Scientist: What is the starting design, and how does it sit? It is an antibody Fv against an exonuclease domain-containing protein from Streptomycetaceae.

The target sequence: MAYNATFDLTLLSAELRRYGLPSLRERLDGRDPAPVIDPYTIDRWVDRYRRGKRNLEAVCTEYGVPLDAAHDATADALAAARLAAAIAHRHPKIAALGPAELHRRQIEWYAAWAADFQSFLRRKGDTAAVVDGTWPLREPADETV

The starting Fv: VH: EVQLQESGPSLVKPSQTLSLTCSVTGDSFDYDAYSWIRKFPGNKLEYMGYIESNEFTEYHPSLKSRISITRDTSKNQYYLQLNSVTTEDTATYYCASYYLEVWGAGTTVTVSS VL: DIVLTQSPATLSVTPGDSVSLSCRASQSVGIDLHWYQQKSHESPRLLIKYTTKPLSGIPSRFSGSGSGTDFTLSINSVETEDFGMYFCQQSVNDTATFGGGTKLEIK

Backbone model:
């Protein structure tokens, strides 16, 4: 499990390419990593209108999940796993989904959030705003930018 | 933070349309969802419905035939219309955030001849 | 529709007493049960969400318990500021309903 998985997986894939190594997608024969359980994407869909920050610490506080002050990768991974369990406990419609189905639903939820957020930015004046709705892995952005 | 304030008439005649406005200050109005709730004489609360940032609405089934909730992003306002009112619609009307964590002060509406 | 039944309708107590307010659901709501306080001439105030989680700033004398169909709001050592109406609310399937309320009043 990984909190805000798109960020971590995309960064890893880009670092592999930077060192001349096969990307994550290349190592998976063109497939994305699966199943991925991402409490960030799940929380944003199931509790869409909750105000406040959605960083790992803030969401752990919301669900009563302890997060060690060290904040190392092991502690964060454990907190993400506990968050997934806490979210499922609070929200039965999440608990009803097996890991593979939850993975597929997160693809749709992240895309829907991105589209909604893009529309929001455009209404606020950024008429050319683009929000990338790809999850969990954004293959390398086109280098033409 | 988010603040909400109801406004509208305090007296409405039977068979007319009740129209109320909720003015929202603070946070990003466009991104959030908002609700209407009413409290009857005798302290009974009724959730009336909500409106999302994309203007999707959902209403209490008993009101669905005569309620409309709309929003105007340029004014940071959302609205309640309740058609064909009767004396049974006499209540204090509240606007609130989607999760009912932030409430307006409420506005009392009497339906009377 | 899910019906929430609160009891008692009125609870008369002396400041310093500890009390429990009941909310029963006509069918299971899991932990999707929330508690509100409404004092005279004020708007409702959310106290406890998801059965047990107090909002920031809620005094520790308030606590919630239960699951499924049977829920309790407890107030340890009632203070004079606590008198008023208390409502439970559920929103399983995004259709919110409220209980009929319990009036907490001074004896």
């Amino acid at each position: 499990m990984a909190y805000n998985a798109t960020f971590d997986l995309t960064l890893l894939s880009a670092e592999l390419r930077r060192y001349g190594l096969p990307s994550l997608r290349e190592r998976l024969d063109g497939r994305d990593p699966a199943p991925v359980i991402d409490p960030y994407t799940i929380d944003r869909w199931v509790d869409r209108y909750r105000r406040g920050k959605r960083n790992l610490e803030a969401v752990c506080t919301e669900y009563g999940v302890p997060l060690d002050a060290a904040h190392d990768a092991t502690a964060d991974a454990l907190a993400a796993a506990r968050l997934a369990a806490a979210i499922a406990h609070r929200h039965p419609k999440i608990a009803a989904l097996g890991p593979a189905e939850l993975h597929r639903r997160q693809i749709e939820w992240y895309a829907a959030w991105a589209a909604d957020f893009q529309s929001f930015l455009r209404r606020k004046g950024d008429t050319a705003a683009v929000v990338d709705g790809t999850w969990p892995l954004r293959e390398p952005a086109d280098e033409t930018v | 933070e988010v603040q909400l304030q109801e406004s509208g008439p305090s007296l409405v005649k039977p068979s007319q349309t009740l129209s109320l406005t909720c003015s929202v200050t603070g946070d990003s109005f466009d991104y959030d969802a908002y609700s209407w709730i009413r409290k009857f004489p005798g302290n009974k609360l009724e959730y009336m419905g909500y409106i999302e940032s994309n203007e999707f609405t959902e209403y209490h089934p008993s009101l669905k035939s005569r309620i409309s909730i709309t929003r105007d992003t340029s004014k940071n306002q959302y609205y309640l219309q309740l058609n064909s009112v009767t004396t049974e619609d006499t209540a204090t009307y509240y606007c609130a955030s989607y999760y009912l964590e932030v409430w307006g002060a409420g506005t009392t509406v009497t339906v009377s001849s | 529709d899910i019906v929430l039944t609160q009891s008692p309708a009125t609870l008369s107590v002396t400041p310093g007493d500890s009390v429990s307010l009941s909310c029963r659901a006509s069918q299971s709501v899991g932990i999707d049960l929330h508690w509100y306080q409404q004092k005279s001439h004020e708007s409702p105030r959310l106290l406890i969400k998801y059965t047990t989680k107090p909002l920031s700033g809620i005094p520790s004398r308030f606590s919630g318990s239960g699951s499924g169909t049977d829920f309790t709001l407890s107030i340890n050592s009632v203070e004079t500021e606590d008198f008023g109406m208390y409502f439970c609310q559920q929103s399983v399937n995004d259709t919110a309903t409220f209980g009929g309320g319990t009036k907490l009043e001074i004896k």

Colleague: Every structure and binding effect here comes from computation, not measurement. Numbering runs sequentially along each chain.

VH covers a target loop, with Ala33, Glu52, Tyr98 and Tyr99 gathered around the target's Tyr49. VH Asp27 and Asp32 form salt bridges with target Arg51, and VH Glu52 with Arg48. On a target helix, VH Asp30 pairs with Lys124 and joins VH Tyr31 against Phe120. VL Lys49 and Lys53 meet target Glu62, while VL Ile31 and Tyr50 rest on target Arg90. This design is the first reference, and each step is compared with the reference of the moment.

Scientist: What does VH A33Y do, in CDR-H1?

Colleague: Predicted affinity decreases sharply. Ala33 lies against target Tyr49, and with tyrosine there the complex has no reliable pose. The likely reason is that a methyl group fits this spot and a ring does not.

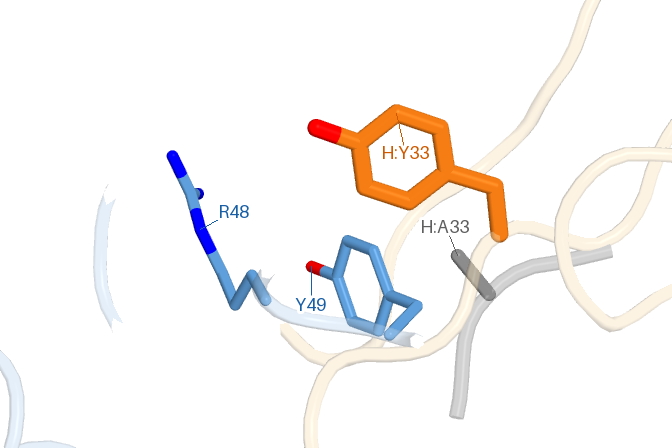
VH A33Y laid onto the reference pose near target Arg48 and Tyr49, with the old side chain gray, the new one orange and target residues blue. The close-ups each come from a single predicted structure, whose polar contacts are dashed; the text counts only contacts that most of the models share.

Scientist: And VL K49L, in the framework?

Colleague: That is a large predicted loss. Lys49 forms a salt bridge with target Glu62, and the leucine variant cannot be placed with confidence. Leucine offers a carboxylate no charge partner, which suggests that this framework lysine is a working part of the interface.

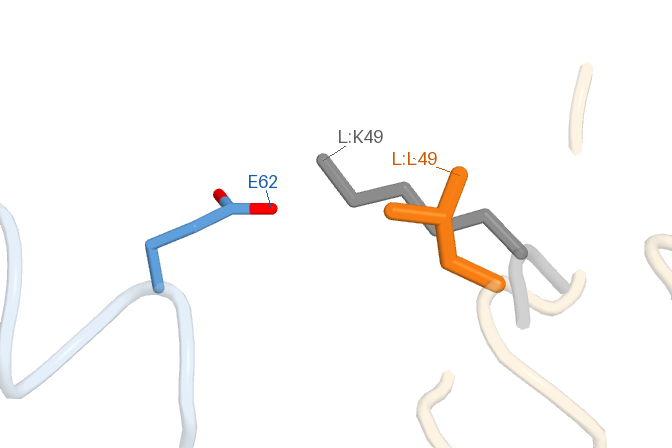
VL K49L laid onto the reference pose, with target Glu62.

Scientist: How about VH Y98A, in CDR-H3?

Colleague: The modelled interaction gets much weaker. Tyr98 packs against target Tyr49, and without it no dependable pose emerges. Alanine probably leaves a gap where the ring was.

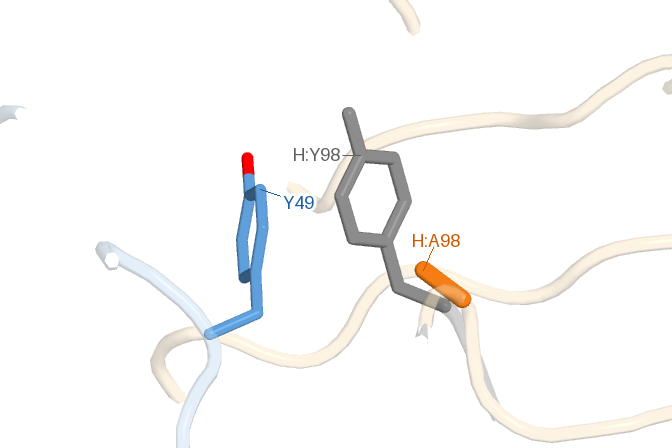
VH Y98A laid onto the reference pose, with target Tyr49.

Scientist: What follows from VL D32Q, in CDR-L1?

Colleague: Predicted affinity increases, and this becomes the reference. Asp32 has no lasting target contact, whereas Gln32 hydrogen-bonds to the backbone of target Arg90. The longer, neutral side chain plausibly reaches a partner that aspartate cannot. Elsewhere, VH Tyr31 gains a hydrogen bond to the backbone of target Asp116, and the bridge from VH Asp27 to target Arg51 drops out.

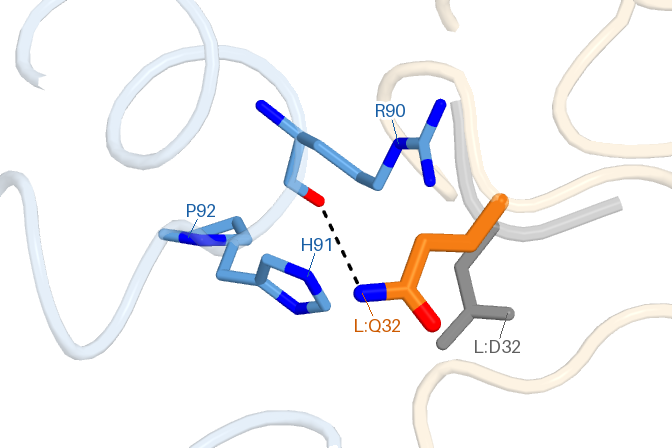
VL D32Q with target Arg90, His91 and Pro92.

Scientist: What happens with VH A33L?

Colleague: It is far inferior by the score. Alanine's contact with target Tyr49 again gives way to an uncertain pose. Since an aliphatic and an aromatic replacement both fare badly, size looks like the problem.

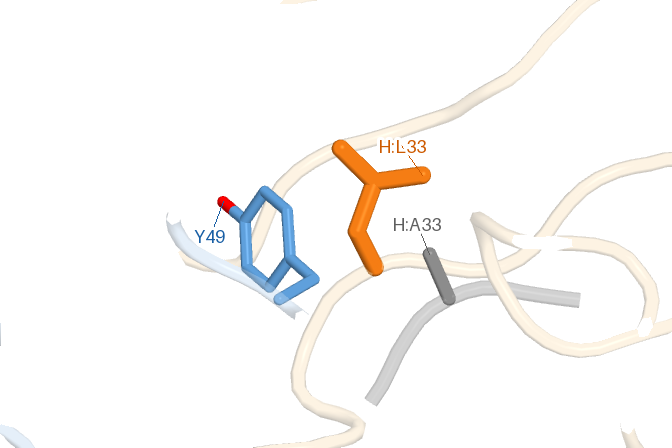
VH A33L laid onto the reference pose, with target Tyr49.

Scientist: And VH S53H, in CDR-H2?

Colleague: A predicted gain, so the change is kept. Ser53 makes no consistent contact, but His53 hydrogen-bonds to target Tyr49 and Asp116 and packs against the latter. Imidazole can both donate and accept hydrogen bonds, and it seems long enough to link the target's loop and helix. VH Asp30 also engages target Lys124, and VH Tyr31 shifts its bond from the backbone of Asp116 to the side chain.

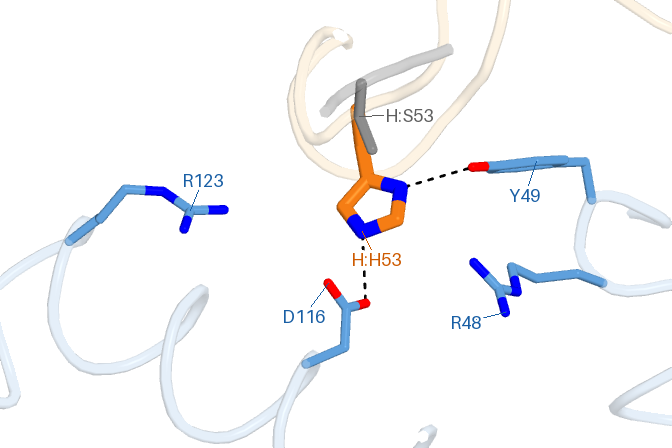
VH S53H with target Arg48, Tyr49, Asp116 and Arg123.

Scientist: What about VH Y99M, in CDR-H3?

Colleague: Predicted affinity holds about level, and the reference stays. Tyr99 hydrogen-bonds to target Asp47 and packs on Tyr49 and Arg50, while methionine only grazes Asp47 and Tyr49. Packing by VH Val2 on target Arg51 and by VH Asp30 on Lys124 also goes. Apparently this tyrosine contributes less than its contacts suggest.

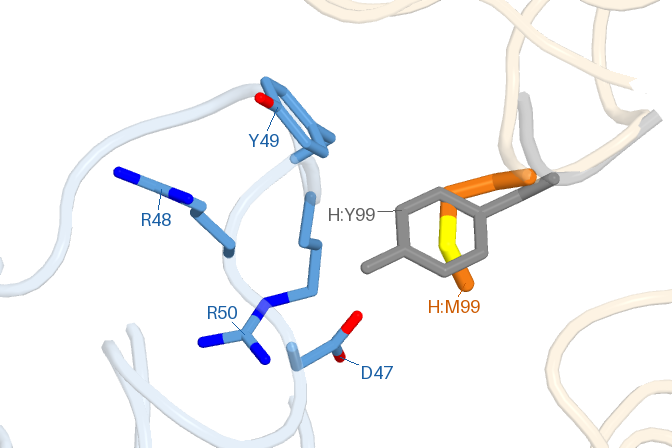
VH Y99M with target Asp47, Arg48, Tyr49 and Arg50.

Scientist: What do VH E52D and H53F do together?

Colleague: The modelled interaction is about as strong as before, so neither is kept. The shorter Asp52 retains its hydrogen bond and packing with target Tyr49 but loses the bridge to Arg48. Phe53 trades histidine's hydrogen bonds for packing on target Tyr49, Asp116 and Phe120, plus a backbone hydrogen bond to Arg123. Nearby, VH Tyr50 gains contact with target Tyr49, and VH Tyr31 lets go of Asp116 and Phe120. Gains and losses may cancel, but this step cannot separate the two changes.

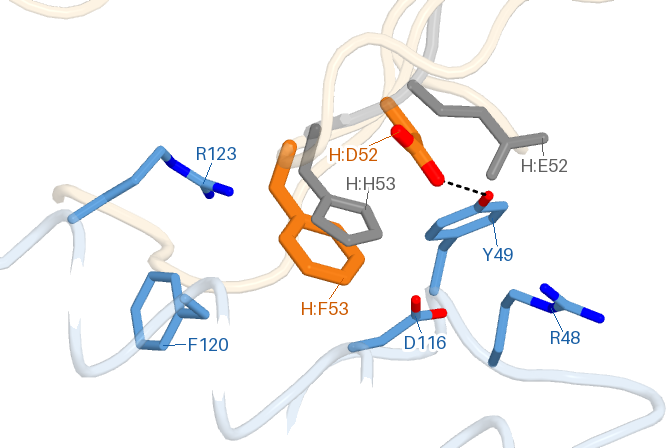
VH E52D and H53F with target Arg48, Tyr49, Asp116, Phe120 and Arg123.

Scientist: And VH D32N, in CDR-H1?

Colleague: It is superior by the score and becomes the reference. Asp32 has a salt bridge with target Arg51, yet Asn32 only brushes Arg51 and Tyr49. VH His53 gains a hydrogen bond to target Arg48, while VH Val2 leaves Arg51 and VH Tyr31 loses its bond to Asp116. The contacts don't clearly explain the result. Perhaps the carboxylate costs more to strip of water than its bridge repays.

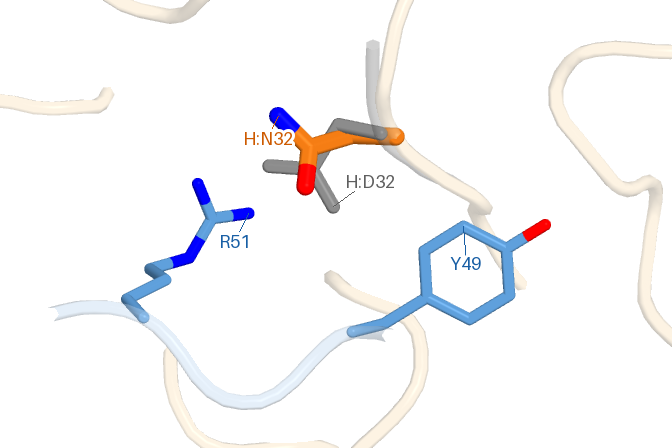
VH D32N with target Tyr49 and Arg51.

Scientist: What comes of VH Y31R with VH Y99N?

Colleague: The modelled interaction gets stronger, and both are carried forward. Tyr31 packs on target Phe117 and Phe120, and Arg31 keeps only Phe120. Asn99 gives up tyrosine's hydrogen bond to target Asp47 and its packing along that loop, coming only lightly against Arg51. These thinner contacts don't account for the improvement, and neither change can be credited alone.

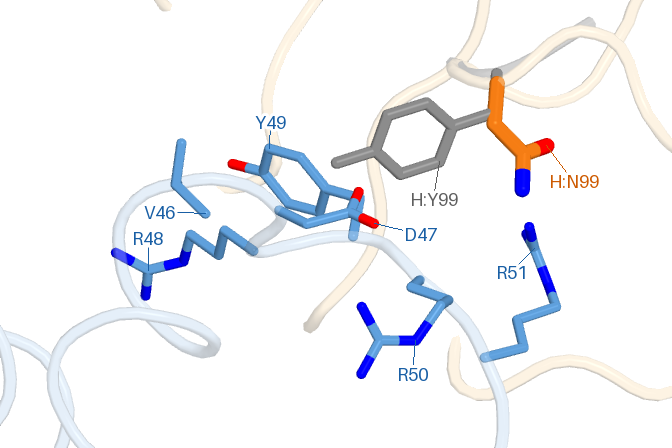
VH Y99N with the target stretch from Val46 to Arg51.

Scientist: How does VH D30G fare?

Colleague: Predicted affinity decreases, so Asp30 stays. It packs on target Phe120 and pairs with Lys124, whereas glycine scarcely reaches Phe120. VH His53 also loses its bonds to target Arg48 and Tyr49 and its packing on Asp116. A new bridge from VH Arg31 to Asp116 and renewed packing of VH Val2 on Arg51 evidently don't compensate. Glycine may loosen the loop as well as remove the charge.

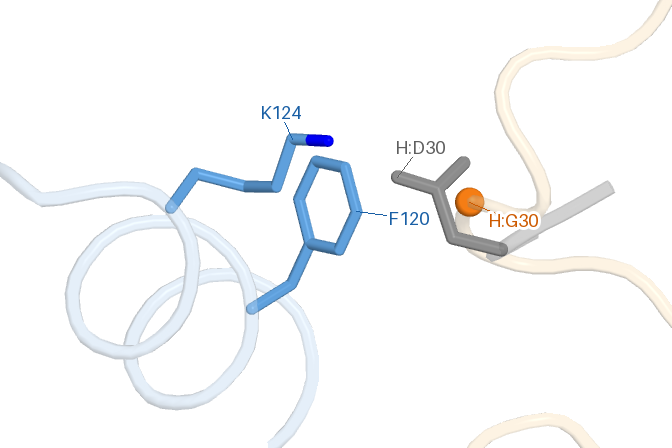
VH D30G with target Phe120 and Lys124.

Scientist: And VH D27N, in the same loop?

Colleague: The predicted loss is large. In the current reference Asp27 again forms its salt bridge with target Arg51, and asparagine hardly meets that residue. The loop's other contacts shift too: VH Phe29 moves onto target Phe120, and VH Asp30 switches from Lys124 to Arg123. VH His53 loses its bond to Arg48. With VH position 32 already neutral, Asp27 may be the charge partner Arg51 depends on, so the same substitution can have opposite effects at two positions.

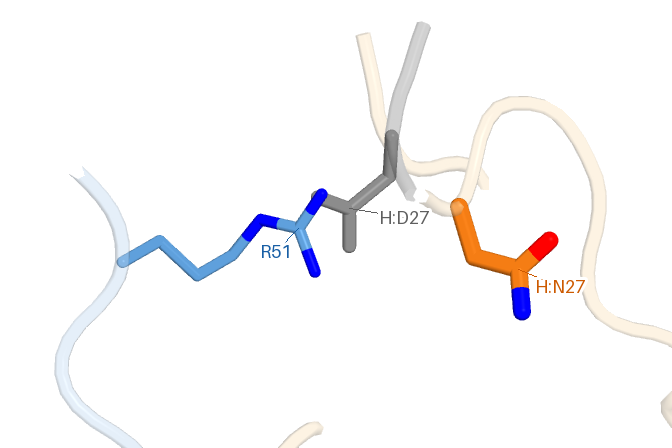
VH D27N with target Arg51.

Scientist: What does VL A96S do, in CDR-L3?

Colleague: Predicted affinity is essentially unchanged, and the reference stands. Neither residue keeps contact with the target, so the added hydroxyl presumably has nothing there to bond to.

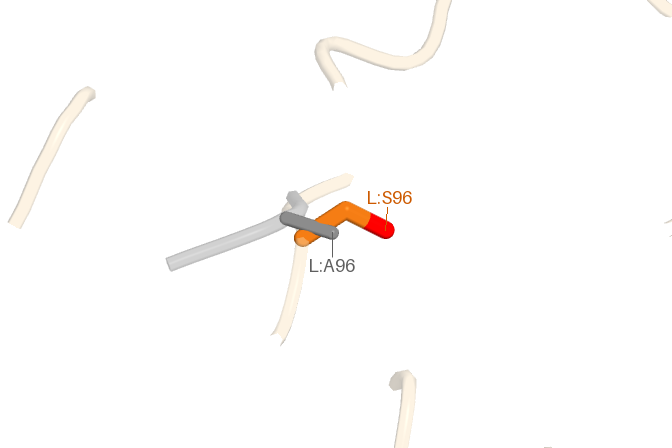
VL A96S, with no target residue close enough to draw.

Scientist: What about VH E52D by itself?

Colleague: It is about equal by the score and is not kept. Glu52, by now without its bridge to Arg48, hydrogen-bonds and packs with target Tyr49. Aspartate makes only glancing contact, but VH Asn54 gains a hydrogen bond to target Asp116, which may offset that.

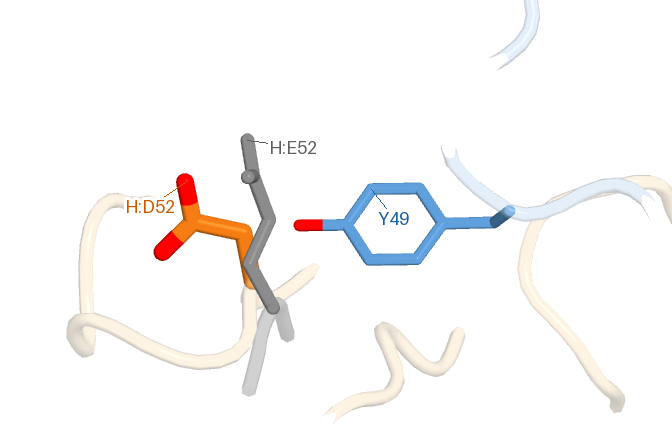
VH E52D with target Tyr49.

Scientist: And VL I31V with VL Q32L?

Colleague: There is no clear predicted gain or loss, so the reference stays. Ile31 packs on target His89 and Arg90, and the smaller valine on Arg90 alone. Leu32 replaces glutamine's hydrogen bond to the Arg90 backbone with packing on Arg90 and Pro92. VH Arg31 also ends up near the like charge of target Arg48. Packing may substitute for the hydrogen bond, though the pairing leaves that uncertain.

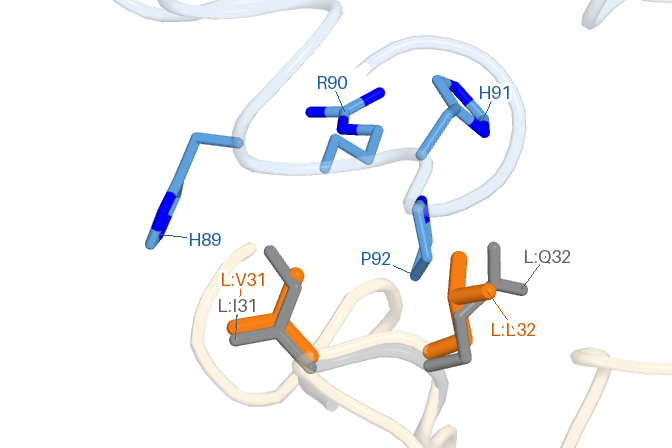
VL I31V and Q32L with target His89, Arg90, His91 and Pro92.

Scientist: Which design is best overall?

Colleague: The one carrying VH Y31R, D32N, S53H and Y99N with VL D32Q. It is far superior to the start by the score, and its predicted interface is confident.

Its sequence: VH: EVQLQESGPSLVKPSQTLSLTCSVTGDSFDRNAYSWIRKFPGNKLEYMGYIEHNEFTEYHPSLKSRISITRDTSKNQYYLQLNSVTTEDTATYYCASYNLEVWGAGTTVTVSS VL: DIVLTQSPATLSVTPGDSVSLSCRASQSVGIQLHWYQQKSHESPRLLIKYTTKPLSGIPSRFSGSGSGTDFTLSINSVETEDFGMYFCQQSVNDTATFGGGTKLEIK

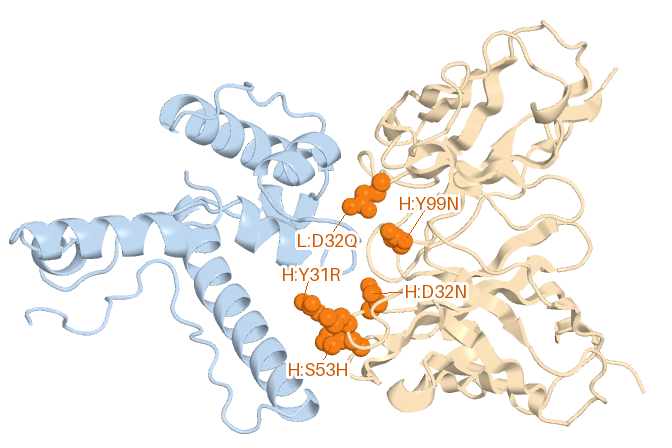
The whole final complex, with the target pale blue, the binder pale orange and side chains that differ from the start as orange spheres.

Scientist: So what does this target want from a binder?

Colleague: The predictions favor a close fit around target Tyr49, with a small alanine at VH 33 and a tyrosine ring at VH 98. They favor specific charge pairs: VH Asp27 with target Arg51, VH Asp30 with Lys124, and VL Lys49 with Glu62. Histidine at VH 53 suits the space between target Tyr49 and Asp116. Neutral amides are preferred to aspartate at VH 32 and at VL 32, where glutamine reaches the target's Arg90 backbone.

VH 52 and 99 and VL 96 look more tolerant, and VH Arg31 with Asn99 is supported only as a pair. The predictions argue against adding bulk at VH 33, removing the ring at VH 98, or stripping the charge from VH 27, VH 30 or VL 49.